# Recognition of a phage head closure protein by an antibody Fv

The target is a phage head closure protein from Bacillota, possibly a single domain of it. Its site combines a helix, strands and loops, with basic side chains beside hydrophobic patches. Every structure and binding outcome here is computed, not measured.

Target: MRAADTVYFVVKGEDTYNDDTGCYESKEAVKTAASALVTDTGMERMNLLYGGINQKAKTIRLNSQYAEKFDYIEIDGQEYQVDMVRKYRHKMTIEVSGL

Starting Fv: VH: EVQLQQSGAELVKPGASVKLSCKASGYTSNNYLMYWVKQRPGQGPEWIGEIYLSDGDTKFNEKFKSKATLTVDKSSSTAYIQLSSLTSEDSAVYYCSSVLSDSETGGLDGYWGQGTTLTVSS VL: DVVMTQTPKFLLVSAGDRVTITCKASQSVYKGVAWYQQKPGQSPKLLIYYASRRFTGVPDRFTGSGYGTDFTFTISAVQAEDLAVYFCQQLNDDPYTFGGGTKLEIK

Predicted complex (target, then binder):
Amino acid sequence: MRAADTVYFVVKGEDTYNDDTGCYESKEAVKTAASALVTDTGMERMNLLYGGINQKAKTIRLNSQYAEKFDYIEIDGQEYQVDMVRKYRHKMTIEVSGL
Amino acid sequence: EVQLQQSGAELVKPGASVKLSCKASGYTSNNYLMYWVKQRPGQGPEWIGEIYLSDGDTKFNEKFKSKATLTVDKSSSTAYIQLSSLTSEDSAVYYCSSVLSDSETGGLDGYWGQGTTLTVSS
Amino acid sequence: DVVMTQTPKFLLVSAGDRVTITCKASQSVYKGVAWYQQKPGQSPKLLIYYASRRFTGVPDRFTGSGYGTDFTFTISAVQAEDLAVYFCQQLNDDPYTFGGGTKLEIK
């Protein structure tokens, strides 16, 4: 499987109150790039996951497992909700839908 | 339709080993994954591990890694679980459950064997 | 391991009542939750997968919802045949852990 696309695994930042400054401080989202194959989700899988057509659905395939936790995925500047993660031997499949 | 036929009940003594089987039929593909599950009376099920029937590759719940051995006979589409050094804590119903291993299907866990009752009695 | 905290542990209801069972995961499992029915003396039967999809042949009165950590299973109008133990399972992170179960009885 050729991994020609770039995806970003995103961990959300949190707002925290700093007692020393008296201000709220935001942690920036942490984004980690990975090479992957991104395709529109096929009809059979789309029916399994969503019960019908979801035009914003993508299937992301990696040749290795991504070990860290993440909140959502960004592809070409667009944010995607993670619907399913499957770690399979030495590869990983992620089903996402547009926000 | 997928069917999972498990071997019959076993009564064994502490310290022995036992091998339980699960024969799969009705699949349109040989690329599938077999889960094993332990259930003691009045308790929730516990996932033991999985085996890929295509090549015998396994993954275990760490809790069961030293207790259970998973094997497969591809020619008969039969998966096996061997339980060693048996104690009364191993008395349970053992289920096999099948899932397509193709990442395209997302690992649907919908088919269960009838269960095999293992009794370890001194 | 992901802990699935299932509540309540026991329900006694009348036929026709609405039943709600919840599972809370100790970390996000996205939509990777299944719900099972286990009648006395039987193997588990899959009712709901991917948090909200009914398995083939499952009546409309069984529904599921949720995403992330909070999941809900509902029986809209309980029938006498629904007497069983119900449990959730997360299928996102191995070991694929189960909830503790909910025993449903009908008076």

Numbering is sequential along each chain. Binder residues are marked HC (heavy chain) or LC (light chain); unmarked residues are the target's. Initially, the HC faces Arg61, Arg86, Tyr88 and Arg89, while the LC covers Leu48, Leu49 and Gln81 to Val85. Each variant is compared with its parent, the best design so far.

## 1. HC 33, LC 30 and LC 53

This variant changes HC leucine 33 to isoleucine, LC tyrosine 30 to glutamine and LC arginine 53 to lysine. LC Tyr30 lies against Val82, Asp83 and Val85 and hydrogen-bonds to the Phe70 backbone; the others touch only lightly. The mutations greatly weaken predicted binding. No reliable pose emerges. Losing the aromatic ring is a plausible cause, but is not tested alone.

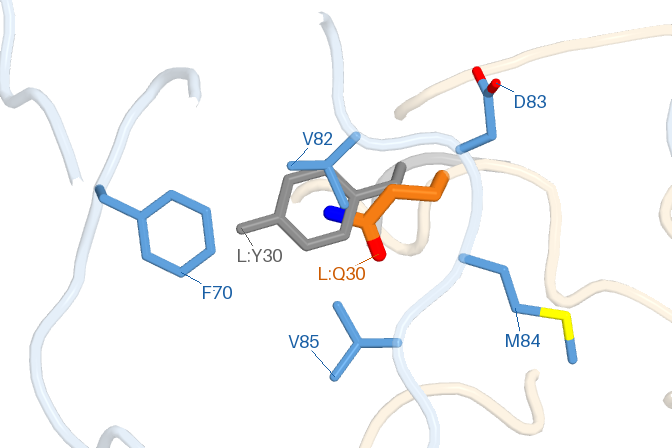
LC tyrosine 30 to glutamine near Phe70 and Val82 to Val85, with the old side chain gray, the new orange and the target blue. Only one of the repeated predictions is pictured each time, with dashes for its possible hydrogen bonds; the description keeps to bonds found in a majority of the models.

## 2. HC 33, 101 and 102

HC leucine 33 goes to tyrosine, HC serine 101 to isoleucine and HC aspartate 102 to tryptophan. The old residues respectively graze Arg86, rest on Tyr88 and graze Arg45. Predicted effect: a probable wash. HC Tyr33 meets Tyr88 and HC Trp102 meets Arg86, but HC Ile101 lacks steady contact and the HC Glu104–Arg61 salt bridge disappears. Gains and losses may cancel.

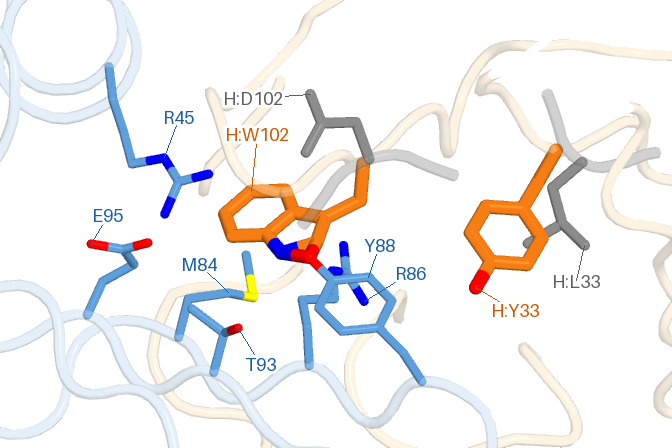
HC aspartate 102 to tryptophan and HC leucine 33 to tyrosine, with Arg45, Arg86 and Tyr88.

## 3. HC 101 and 103

In CDR-H3, HC serine 101, which rests on Tyr88, changes to valine, and HC serine 103, which has no stable partner, to aspartate. According to the prediction, this variant binds better than the parent. HC Asp103 forms a salt bridge with Arg61 and a backbone hydrogen bond with Arg45, while HC Val101 makes no steady contact. Charge complementarity probably helps, although the mutations are not separated. Both are kept.

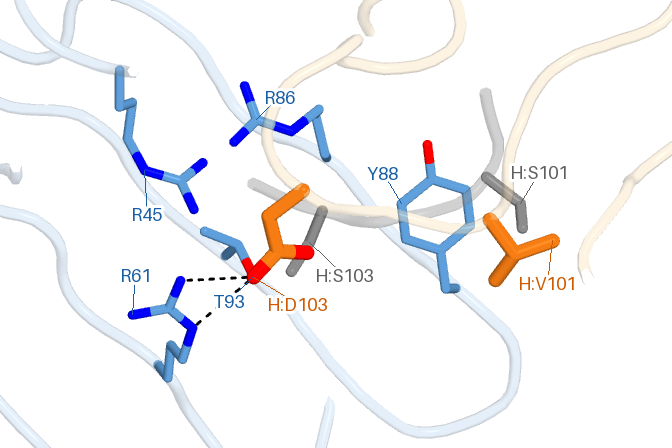
HC serine 103 to aspartate and HC serine 101 to valine, with Arg45, Arg61 and Tyr88.

## 4. LC 92

LC asparagine 92, which brushes Val85, changes to threonine. The mutation improves predicted binding and is retained. Threonine only skims Met84 and Val85, while HC Thr105 now meets Glu44. The local contacts do not explain the gain.

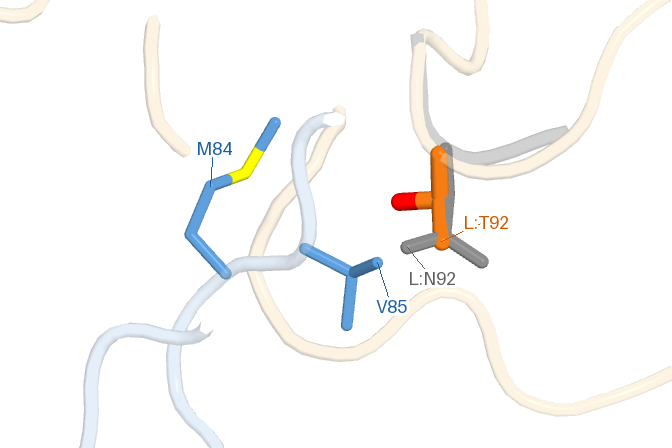
LC asparagine 92 to threonine, beside Met84 and Val85.

## 5. HC 110

HC glycine 110 to phenylalanine alters a CDR-H3 position without steady target contact. The computed verdict is a probable impairment. The ring finds no partner either, although HC Asp103 gains a hydrogen bond to Tyr88. The loop may need glycine's small size or flexibility.

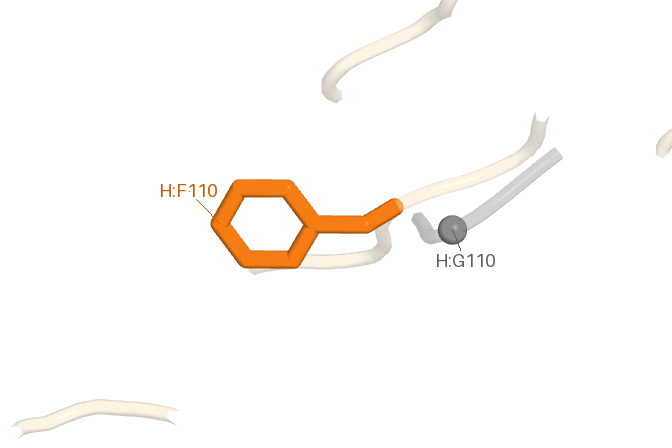
HC glycine 110 to phenylalanine, with no target residue near enough to draw.

## 6. HC 52

HC tyrosine 52 to lysine replaces a residue that lies against Arg89 and hydrogen-bonds to its backbone. The variant is predicted to bind worse than the parent. Lysine contacts and hydrogen-bonds to Tyr88, but brings positive charge close to Arg89, and CDR-H3 loses contacts with Glu44, Arg45 and Tyr88. Repulsion and the missing ring probably both contribute.

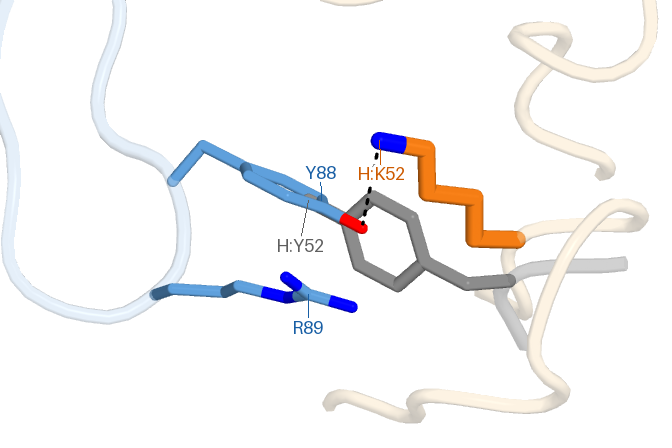
HC tyrosine 52 to lysine, beside Tyr88 and Arg89.

## 7. HC 106

HC glycine 106, in slight contact with Arg45 and Arg86, changes to phenylalanine. The mutation has essentially no effect on predicted binding. The ring settles against Arg86 while HC Thr105 leaves Glu44, perhaps an even trade.

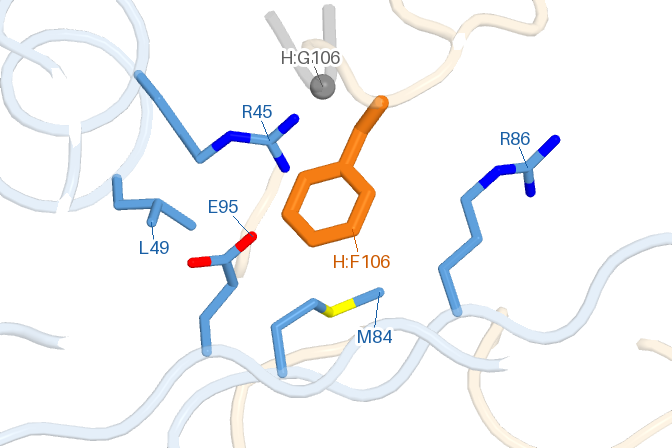
HC glycine 106 to phenylalanine, with Arg45, Leu49, Met84 and Arg86.

## 8. LC 91

LC leucine 91 to phenylalanine enlarges a side chain that grazes Met84 and Val85. Modelled outcome: probably no difference. Phenylalanine packs against Met84, a chemically suitable partner, but apparently adds too little to matter.

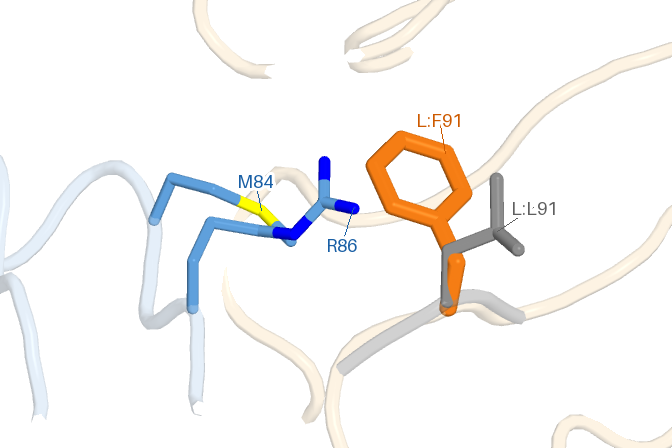
LC leucine 91 to phenylalanine, near Met84 and Arg86.

## 9. HC 57

HC aspartate 57, a CDR-H2 residue salt-bridged to Arg89, changes to phenylalanine. The prediction has this variant binding better than the parent, and it is carried forward. The ring lies against Arg89 and His90, and HC Asp102 gains contact with Tyr88. Aromatic faces pair well with arginine and histidine, and such packing may outweigh the lost ion pair, especially with HC Asp55 available to supply negative charge.

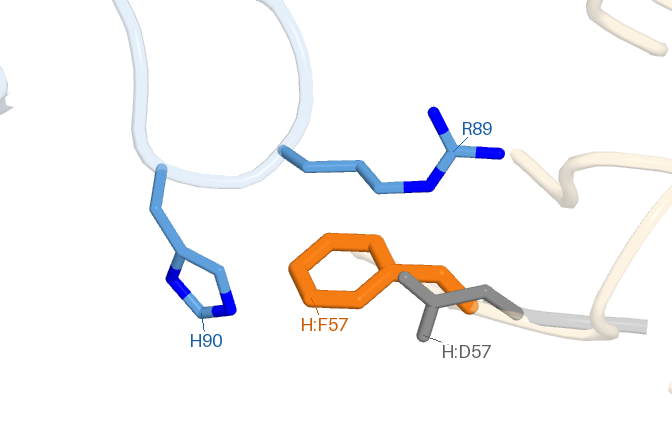
HC aspartate 57 to phenylalanine, with Arg89 and His90.

## 10. HC 107 and 110

HC glycine 107 to aspartate accompanies HC glycine 110 to phenylalanine. The first glycine brushes Leu48; the second has no steady contact. Together the mutations sharply weaken modelled binding. Neither gains a partner, HC Asp102 leaves Tyr88, and LC Arg53 loses its hydrogen bond to the Leu48 backbone. HC Phe110 is already unfavorable alone, and replacing another glycine may strain the loop further.

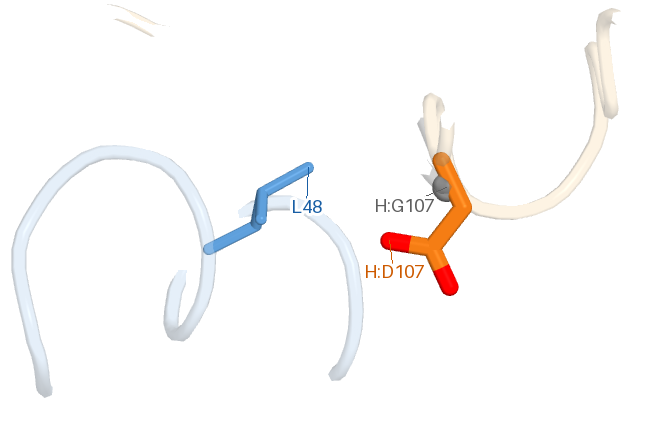
HC glycine 107 to aspartate, beside Leu48.

## 11. HC 31, HC 108 and LC 53

Here HC asparagine 31 goes to aspartate, HC leucine 108 to histidine and LC arginine 53 to threonine. Only the arginine has steady contacts, lying against Leu49 and Tyr50 and hydrogen-bonding to the Leu48 backbone. Predicted effect: a probable improvement, and all three are kept.

HC Asp31 forms a salt bridge with Arg89, while HC His108 has no stable partner. LC Thr53 preserves the hydrogen bond and packs against Leu48. LC Lys31 gains a hydrogen bond to the Leu49 backbone, though HC Asp102 leaves Tyr88. A more negative binder plausibly suits this basic site, but no single mutation can be credited.

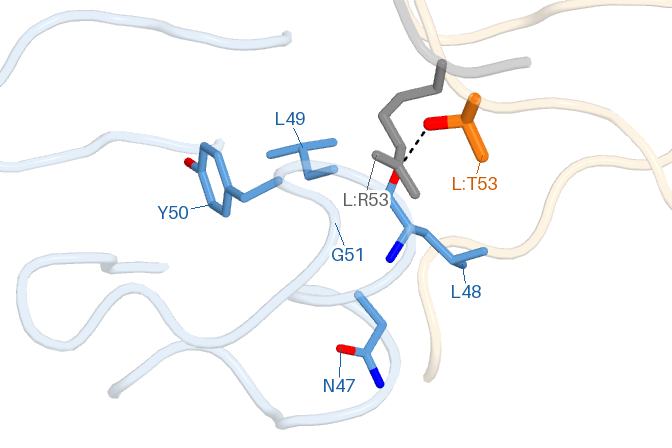
LC arginine 53 to threonine, beside Asn47 to Gly51.

## 12. HC 33, HC 107 and LC 96

This variant combines HC leucine 33 to lysine, HC glycine 107 to aspartate and LC tyrosine 96 to phenylalanine. The leucine has no steady contact, the glycine skims Leu48 and the tyrosine skims Lys87. By the prediction, it binds worse than the parent. HC Asp107 reaches Tyr88, but HC Lys33 grazes the like-charged Lys87, LC Phe96 loses contact, and the LC Asp94–Lys87 salt bridge breaks. Disturbance around Lys87 may be responsible.

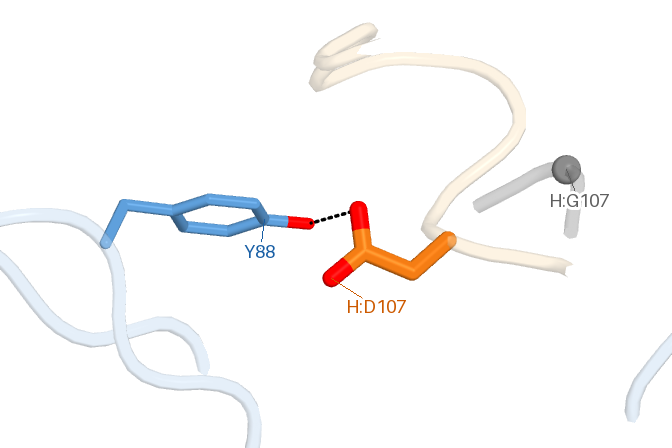
HC glycine 107 to aspartate near Tyr88, with the old binder superposed on the new pose.

## 13. LC 96

LC tyrosine 96 to phenylalanine, now alone, removes the hydroxyl from a residue lightly touching Lys87. The mutation weakens predicted binding. That contact and the LC Asp94–Lys87 salt bridge vanish again, despite new contacts from HC Gly106 to Tyr88 and LC Tyr49 to Leu48. The hydroxyl may help organize the polar surroundings of Lys87.

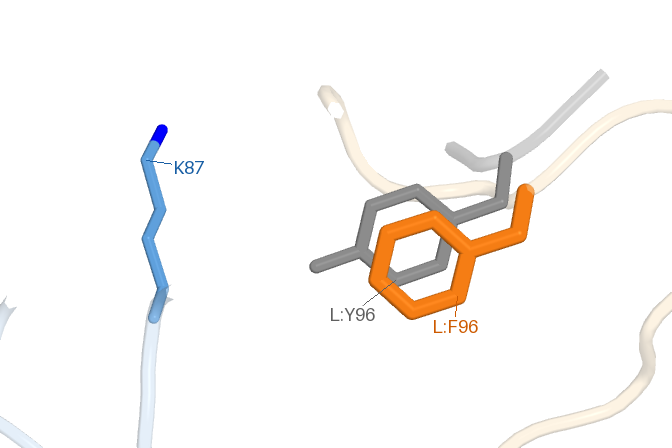
LC tyrosine 96 to phenylalanine, near Lys87.

## 14. HC 101 and 103

HC valine 101 changes to glutamine and HC aspartate 103 to serine. In this parent both touch Tyr88, and the aspartate also forms salt bridges with Arg61 and Arg86 and hydrogen bonds with Arg45, Arg61 and Thr93. Computed outcome: a probable impairment. HC Gln101 has no steady partner, HC Ser103 only grazes Arg45, and LC Thr53 loses its packing against Leu48. The missing carboxylate is the likeliest cause, though it is not isolated.

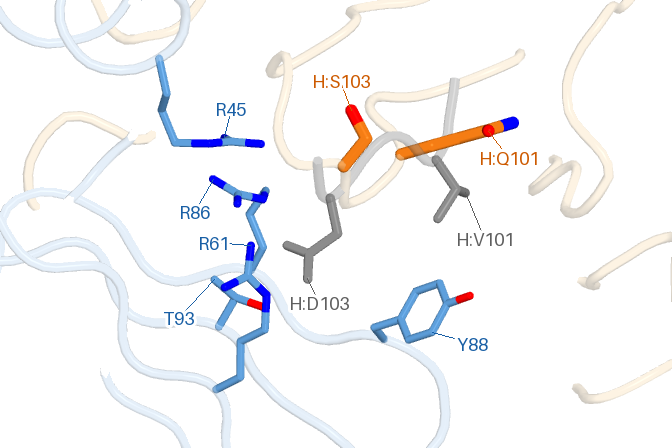
HC aspartate 103 to serine and HC valine 101 to glutamine, with Arg45, Arg61, Arg86, Tyr88 and Thr93.

## 15. HC 53, HC 107 and LC 91

HC leucine 53 goes to proline, HC glycine 107 to aspartate and LC leucine 91 to valine. The first lacks steady contact, the second brushes Leu48, and the third brushes Met84 and Val85. The variant is expected to bind worse than the parent. HC Asp107 salt-bridges to Arg86 and hydrogen-bonds to Tyr88, while the other two gain nothing. HC Asp55 packs against Arg89, but HC Asp31 loses its salt bridge there. Proline may distort CDR-H2, or the glycine may again be missed.

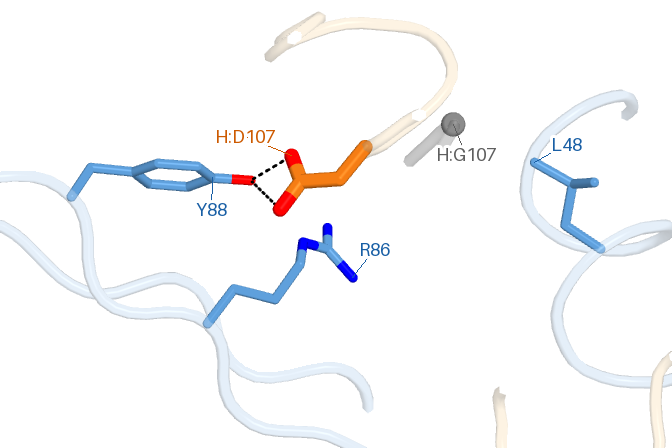
HC glycine 107 to aspartate, with Leu48, Arg86 and Tyr88.

## What the target favors

Variant 11 is the best overall, with a confidently modelled interface and far better predicted binding than the start. It carries HC Asp31, Phe57, Val101, Asp103 and His108, and LC Thr53 and Thr92.

Final Fv: VH: EVQLQQSGAELVKPGASVKLSCKASGYTSNDYLMYWVKQRPGQGPEWIGEIYLSDGFTKFNEKFKSKATLTVDKSSSTAYIQLSSLTSEDSAVYYCSSVLVDDETGGHDGYWGQGTTLTVSS VL: DVVMTQTPKFLLVSAGDRVTITCKASQSVYKGVAWYQQKPGQSPKLLIYYASTRFTGVPDRFTGSGYGTDFTFTISAVQAEDLAVYFCQQLTDDPYTFGGGTKLEIK

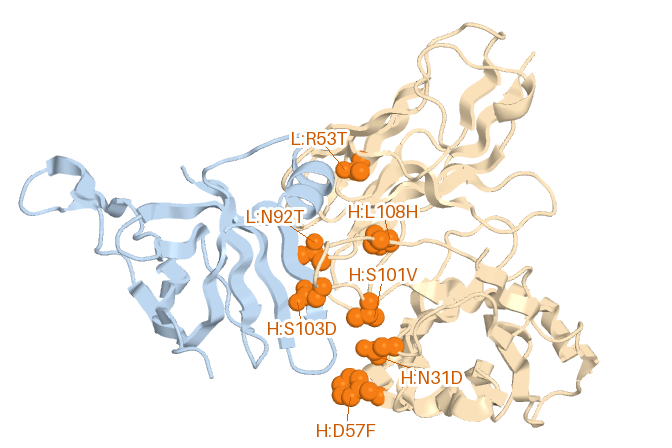
The final complex, with the target pale blue, the binder pale orange and side chains differing from the start as orange spheres.

The predictions favor carboxylates facing the basic residues: HC Asp103 at Arg61 and Arg86, HC Asp31 and Asp55 at Arg89, and LC Asp93 and Asp94 at Lys87. They also favor aromatic packing, with HC Tyr52 and Phe57 around Arg89, and a hydroxyl-bearing ring at LC 96. In the best model, LC Tyr30 and Tyr50 cover the hydrophobic patches, while LC Lys31, Thr53 and Tyr67 hydrogen-bond to exposed backbone.

The predictions disfavor lysine beside Arg89 and phenylalanine at HC 110. Every variant with aspartate at HC 107 also fares worse, though always alongside other mutations. Larger rings at HC 106 or LC 91 add contact without improving predicted binding.